Mutating a nanobody against a YCII-related domain-containing protein

Target, a YCII-related domain-containing protein from Alphaproteobacteria: MPMFAFICRDGGDKSEARRTHLIEHLRYVESIVDHMVVGGPCPPTAPFDLRQFEASLMVYKAETMSQARELLENDPYYKNKIWDSVETLLFNPVAGTYIGGTTWDIVDGQMIRKANAQTAE

Starting nanobody (each chain is numbered sequentially): QVQLQESGGGLVQAGGSLRLSCAASRSGVFMLLVNWYRQPPGMQRELVATIFGPFNTYYADSVKGRFTISRDRARNTVYLQMNSLKPEDTGVYYCNAEIVDFEEDDLGEYWGQGTQVTVSS

Folding the sequences together gives this model.
């Protein structure tokens, strides 16, 4: 099933609005979690501040982009204009600790695909 | 009503270790953001460590590499493991948390009562 990544930027300080709608947002995410690959808020990095957020990264699995967009647009954070802009990407995860390392090996300087790799490339 | 309970403080020799615990008083709550603060004798309270979600941690420079903040979701508890303790680590340690209460549909900030840590030379 295809995976779609949404980079959802607040575009300013939405800290109060995020707090106001947090429980709605968490309940919504819970209701659709079987369609989520990964999701969460993105704190600032310069400087680091885990008490503030400037974006959310939301990654869904769906048959189409339109279906994935519908999952995003039903989120209370989208409906209440917390996310000022949304960048959309078709996503192919090929490496990472969440997928068990790499989907390939290097043998004698040649790349081979792992036999148990199920992740789209 | 939710309360935070700190435990694990005490008297320890320099170079020793302690583990502080911070537990929410009931089920049905989620500690979204947890801070440990400390107040040395005659000084202002200072941030020691933060945990947000399952993976994001932050440490004050004075404790980095010696202290570890961690979470046990099953016990609804956050820990501060304090190793290589120094006399300057002496103070009252406070747990501070933003807590989502799913039963009361509420988000609030809570403080524990504090636990004394005394490090003798």
């Amino acid at each position: 099933m295809p995976m779609f990544a949404f980079i959802c930027r607040d575009g300013g300080d939405k800290s109060e609005a995020r707090r106001t709608h947090l429980i709605e947002h968490l309940r919504y995410v819970e209701s659709i979690v079987d369609h989520m690959v990964v999701g969460g808020p993105c704190p600032p990095t310069a400087p680091f501040d885990l008490r503030q957020f400037e974006a959310s990264l939301m990654v869904y699995k769906a048959e189409t982009m339109s279906q994935a967009r519908e999952l995003l647009e039903n989120d209370p954070y989208y409906k209440n204009k917390i996310w000022d802009s949304v960048e959309t990407l078709l996503f192919n995860p090929v490496a990472g600790t969440y997928i068990g390392g790499t989907t390939w090996d290097i043998v004698d300087g040649q790349m081979i695909r792992k036999a148990n790799a199920q992740t789209a490339e | 009503q939710v309360q935070l309970q700190e435990s694990g403080g005490g008297l320890v020799q320099a170079g020793g270790s302690l583990r502080l615990s911070c537990a929410a008083s009931r089920s049905g709550v989620f500690m979204l953001l947890v801070n440990w603060y400390r107040q040395p004798p005659g000084m202002q309270r200072e941030l020691v460590a933060t945990i947000f979600g399952p993976f994001n941690t932050y440490y004050a420079d004075s404790v980095k590499g010696r202290f570890t903040i961690s979470r046990d979701r099953a016990r609804n508890t956050v820990y501060l493991q304090m190793n290589s303790l120094k006399p300057e680590d002496t103070g009252v340690y406070y747990c501070n948390a933003e807590i989502v209460d799913f039963e009361e549909d509420d988000l609030g900030e809570y403080w524990g009562q504090g636990t004394q840590v005394t490090v003798s030379s």

Every structure and every change in binding described here is a computed prediction, not a measurement.

1. Does E98N+D106E leave the target bound more firmly than the starting nanobody, our template, does? Prediction: No, less firmly. In the template, E98 of CDR3 grazes target R19 and R51, and D106 grazes target I23. The mutant cannot be placed reliably, so its contacts are unknown. Removing a negative charge near two arginines is a plausible cost, though neither mutation is tested alone.

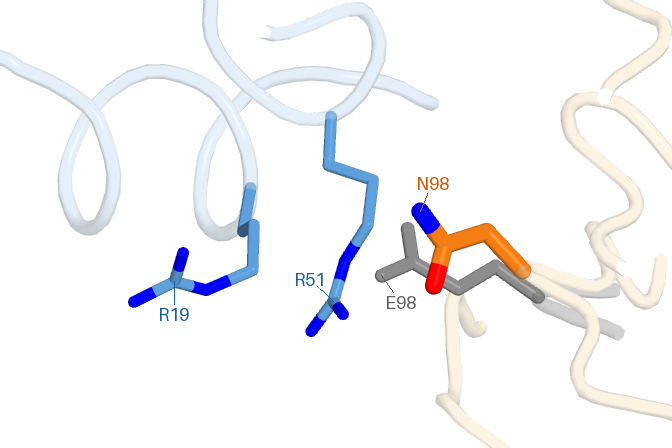
E98N beside target R19 and R51, with the old side chain gray, the new one orange and target residues blue. Dashes in these pictures mark polar contacts in a single prediction; the description keeps to bonds found in a majority of the models.

2. If we introduce F52W+D105Y, should we expect the binder to improve? Prediction: No, expect a decline. F52 in CDR2 rests against target P41, L50 and F53, while D105 in CDR3 forms a salt bridge with target R27. No dependable model of the complex emerges. Tryptophan may be too bulky for its patch, and tyrosine cannot supply the bridge's charge.

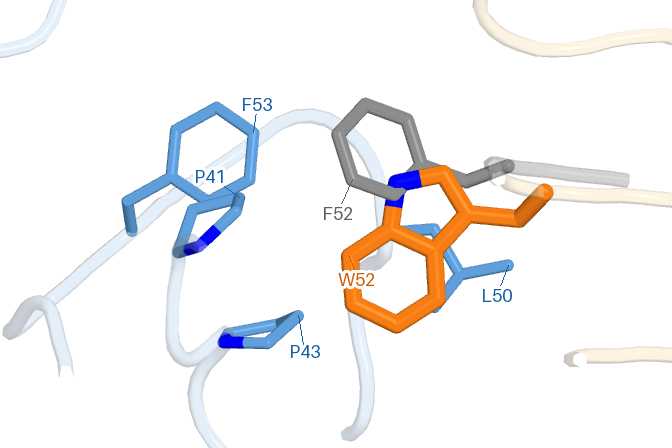
F52W with target P41, P43, L50 and F53.

3. What's the verdict on Y58F+D105N? Prediction: Neutral, with binding about unchanged, so the template stays. The CDR2 ring at 58 shifts from target F48 to L50. N105 still lies against target I23 but gives up the salt bridge to R27, while binder N96 gains a hydrogen bond to target R51. Either that bridge is dispensable or the other changes offset its loss.

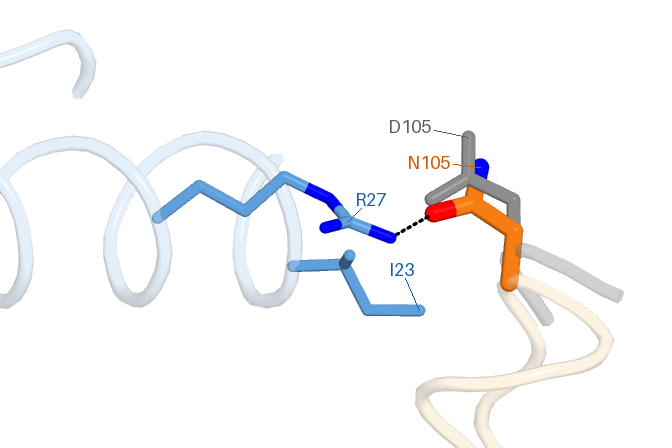
D105N with target I23 and R27.

4. What does F52H+F102L+D106L do to the interaction with the target? Prediction: It loosens the interaction greatly. The template's F102, in CDR3, leans on target L26 and makes a backbone hydrogen bond to R27. The mutant's position is uncertain, but polar histidine probably suits the greasy patch of target P41, L50 and F53 poorly, and leucine may cover L26 less well than a ring.

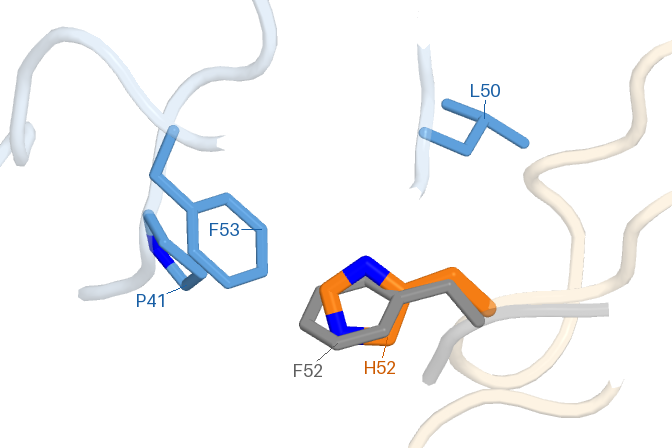
F52H with target P41, L50 and F53.

5. Does L32I+F102K+D105S damage the interface? Prediction: Yes, binding likely suffers badly. L32 in CDR1 only brushes target L22, whereas F102 and D105 hold I23, L26 and R27 on the target's helix. With no trustworthy structure for the mutant, we can only infer a cause: adding lysine and removing aspartate makes this loop more positive beside an arginine, and an aromatic contact goes too.

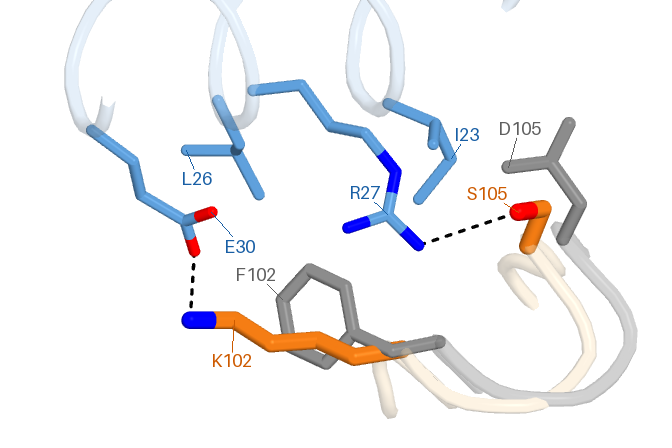
F102K+D105S with target I23, L26, R27 and E30.

6. If we make L33I+D105Y+D106L, do we lose affinity? Prediction: Yes, affinity falls steeply. L33 in CDR1 lies along target R51, and isoleucine's different branching might disturb that fit. The other mutations replace neighbouring acids near target I23, including the partner of R27, with more hydrophobic side chains. The new arrangement is too uncertain to show which change matters.

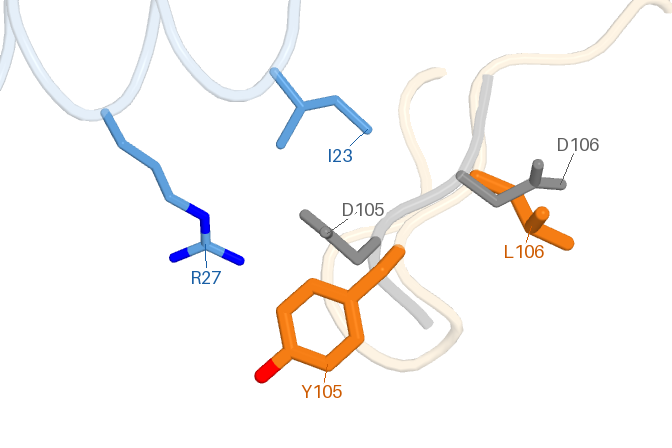
D105Y+D106L with target I23 and R27, the mutant laid onto the template's pose.

7. Is the target held more firmly with P54A+E98D+L107F than with the template? Prediction: Yes, more firmly, and this mutant becomes the template. The shorter D98 forms a salt bridge with target R51, which E98 only skims. F107 keeps leucine's contacts with target R19 and L22, perhaps offering them a broader surface, and binder F102 now also presses on target R27. Position 54 has no lasting contact before or after. Better charge placement and fuller packing could both contribute.

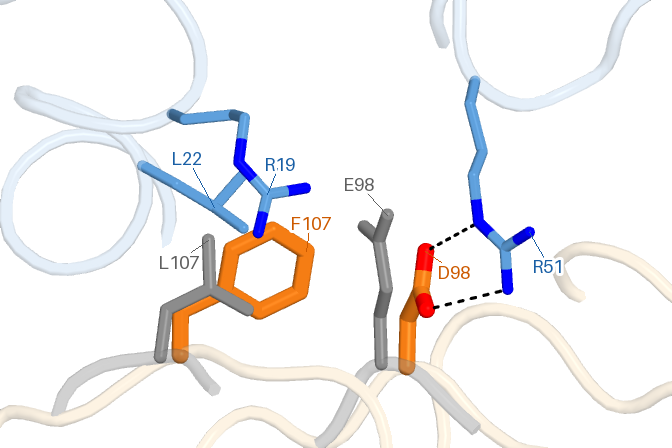
L107F+E98D with target R19, L22 and R51.

8. Should we expect T50A+V100K to improve the binder? Prediction: No, expect a large decline. Binder T50 touches target L50, and V100 sits against target I23 and L26. The mutant finds no reliable placement. Alanine offers less packing surface, and a long, charged lysine is probably a poor match for the hydrophobic face of the helix.

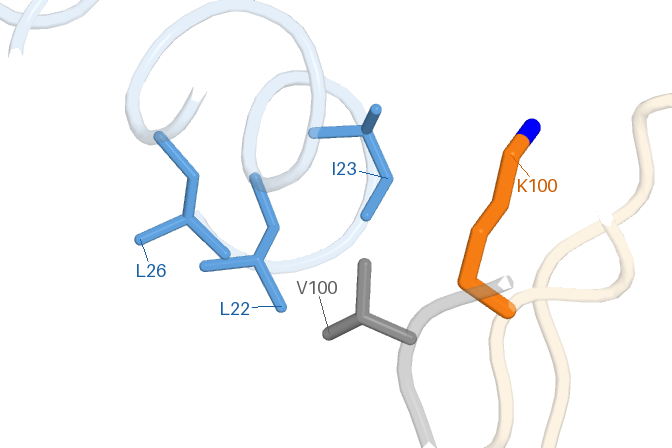
V100K with target L22, I23 and L26.

9. What's the verdict on Y58F+D98N+F107Y? Prediction: Unfavourable, with weaker binding. Target R51 loses its salt bridges to both binder 98 and E109, although binder N35 and Y37 pick up contacts with it. Y107 adds target I23 to R19 and L22, and F58 moves from target F48 to L50. Binder L33 and F102 lose packing on target L50 and R27, respectively. As in mutant 1, neutralising position 98 is a reasonable suspect.

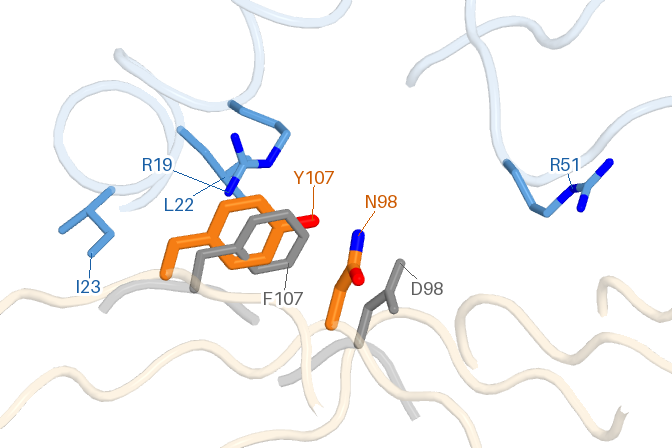
F107Y+D98N with target R19, L22, I23 and R51.

10. How does T50Y+Y58H+N96G affect the interaction? Prediction: It loosens it severely. In the template, T50 and Y58 meet L50 and F48 of a target loop, and N96 hydrogen-bonds to target R51. The mutant's contacts cannot be read with confidence. Tyrosine may crowd the loop, histidine offers a smaller, more polar ring, and glycine has no side chain to reach the arginine.

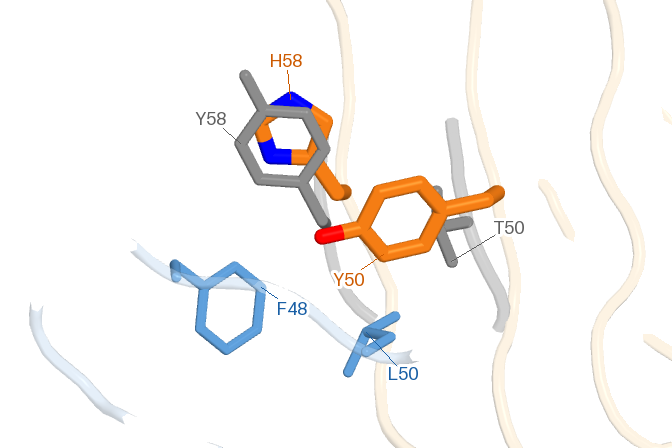
T50Y+Y58H with target F48 and L50.

11. Would N56S+D106K damage the interface? Prediction: No, it likely benefits binding, and both mutations join the template. Position 56 makes no consistent contact either way, and K106 skims target I23 just as aspartate does. Elsewhere, binder D98 gains a salt bridge with target R19. The effect may be indirect, since the mutated residues' own contacts do not explain it.

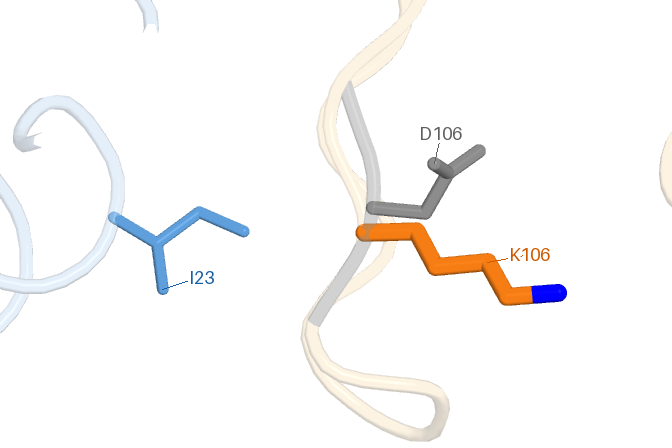
D106K with target I23.

12. Do we lose affinity with F52W+F107Y+G108A? Prediction: Yes, affinity falls. W52 keeps the contacts with target P41, L50 and F53. Y107 holds target R19 and L22 but loses I23, which F107 reaches in the current template, and position 108 still has no regular partner. These small differences explain little, especially as Y107 does reach I23 in mutant 9. Still, F52W and F107Y have each accompanied a decline before.

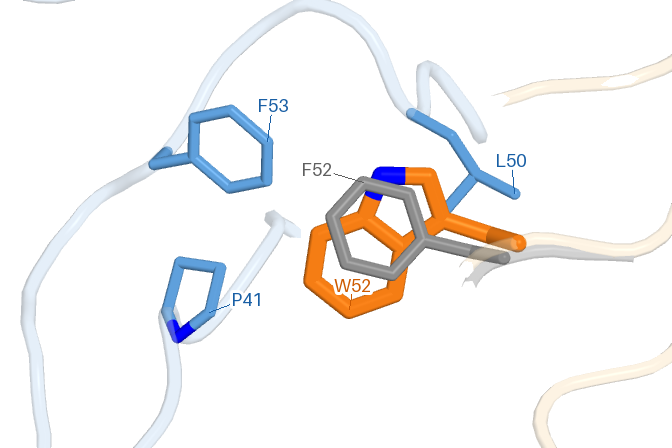
F52W with target P41, L50 and F53.

13. Does N35R+Y58M+K106F leave the target bound more firmly than the template does? Prediction: No, far less firmly. Where N35 only grazes target R51, R35 forms a salt bridge with target D49 but pushes its positive charge against R51, and binder N96 loses its hydrogen bond there. M58 keeps target F48 but lets go of L50, while position 106 stays marginal. Repulsion and thinner packing may outweigh the new bridge.

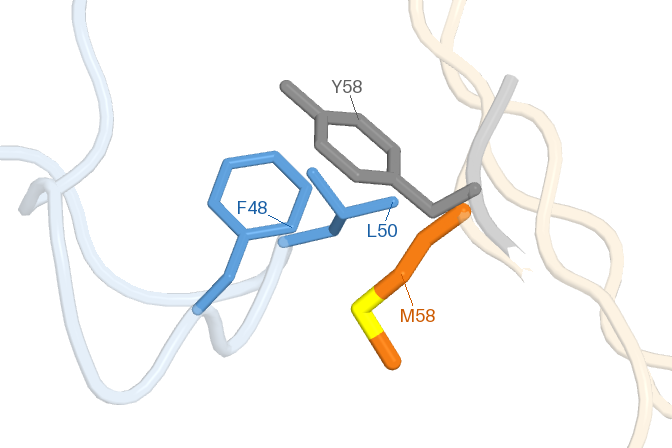
Y58M with target F48 and L50.

14. If we introduce L33D+F107T, should the binder improve? Prediction: No, expect a sharp decline. The template's L33 rests on target L50 and R51, and F107 covers target R19, L22 and I23. No convincing complex is obtained, but both mutations replace hydrophobic bulk with a small polar group, which probably costs packing. An extra acid near target R51 does not rescue this mutant.

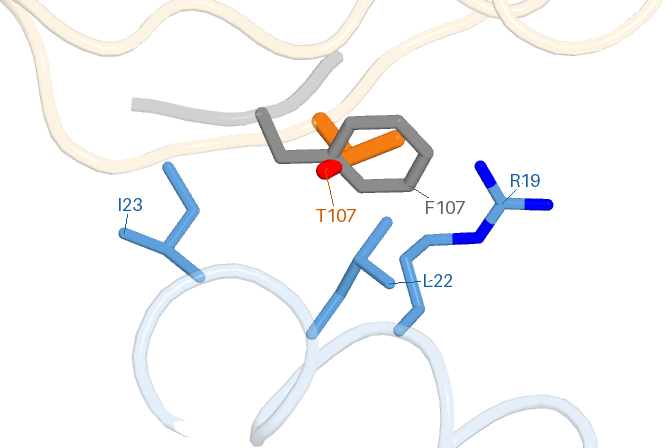
F107T with target R19, L22 and I23.

15. What's the verdict on F52Y+F55M+I99V? Prediction: Favourable, with improved binding, and this mutant becomes the template. Y52 lies against the same target P41, L50 and F53, M55 takes over the contact with target Y98, and position 99 remains without a stable contact. Unchanged partners leave the gain unexplained. Tyrosine does preserve phenylalanine's six-membered ring, which may fit better than the rings of histidine or tryptophan.

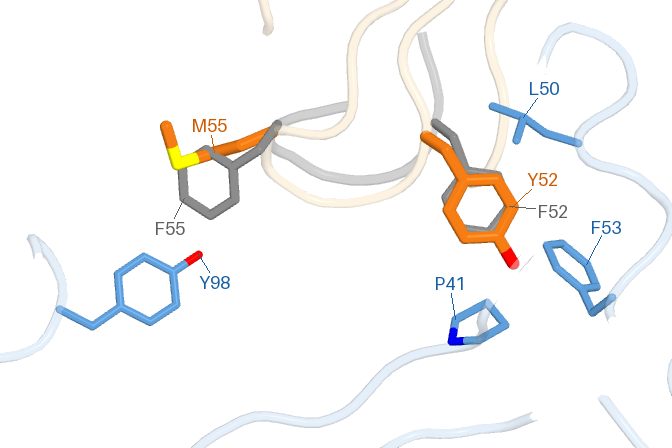
F52Y+F55M with target P41, L50, F53 and Y98.

16. What does Y58D+D98W+K106L do to the interaction? Prediction: It loosens it greatly. W98 lies against target R19 and gives up aspartate's salt bridge to R51. Binder N96 and E109 also lose their bonds to that arginine, while N35, Y37 and L47 gain contacts with it, and L33 leaves target L50. D58 still meets target F48 and L50, but now sets a charge against hydrophobic groups, and position 106 still only brushes target I23. Disrupting the polar network around R51 is a likely contributor.

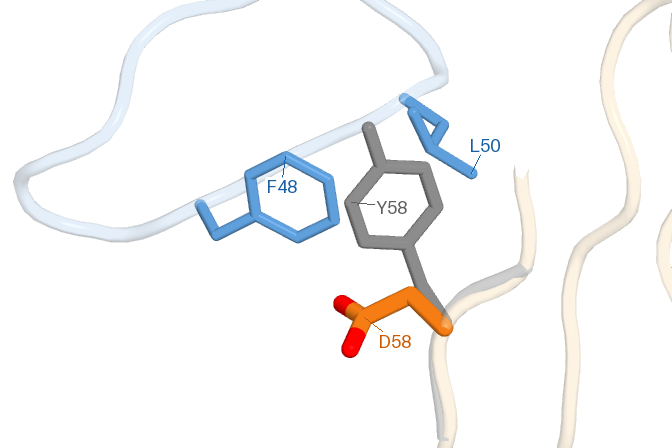
Y58D with target F48 and L50, the template laid onto the mutant's pose.

The best design overall is mutant 15, which carries F52Y+P54A+F55M+N56S+E98D+I99V+D106K+L107F. It is predicted to bind far better than the starting nanobody, with moderate confidence in the modelled interface.

Its sequence: QVQLQESGGGLVQAGGSLRLSCAASRSGVFMLLVNWYRQPPGMQRELVATIYGAMSTYYADSVKGRFTISRDRARNTVYLQMNSLKPEDTGVYYCNADVVDFEEDKFGEYWGQGTQVTVSS

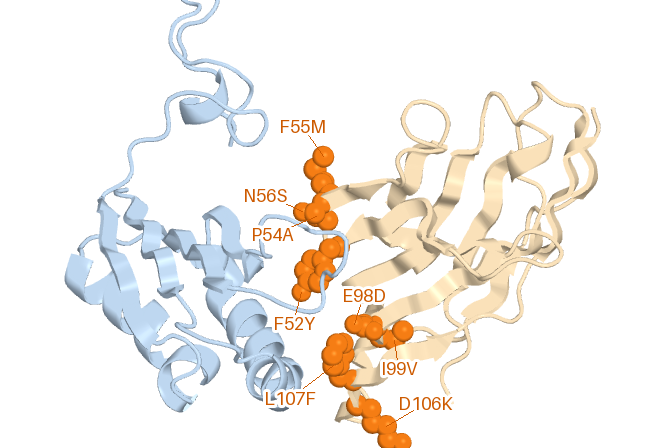
The final complex, with the target pale blue, the binder pale orange and side chains that differ from the start as orange spheres.

What does this target want from a binder? Around target R51, the predictions favour negative and polar partners: binder D98 and E109 for salt bridges and N96 for a hydrogen bond, with hydrophobic L33 alongside. On the target helix spanning R19 to R27, they favour nonpolar side chains, namely binder V100, F102 and F107, supported by L32. Binder D105 pairs with target R27, though asparagine is tolerated there alongside Y58F. Against target P41, F48, L50 and F53, they favour six-membered aromatic rings at binder 52 and 58, while methionine at 55 serves against target Y98.

The predictions disfavour removing the acid at binder 98, putting positive charge at 35, 100 or 102, placing small polar residues at 33, 58 or 107, and using tryptophan or histidine at 52 or tyrosine at 107. Because every mutant combines several mutations, these preferences are inferred from combinations, and none is established for a single position alone.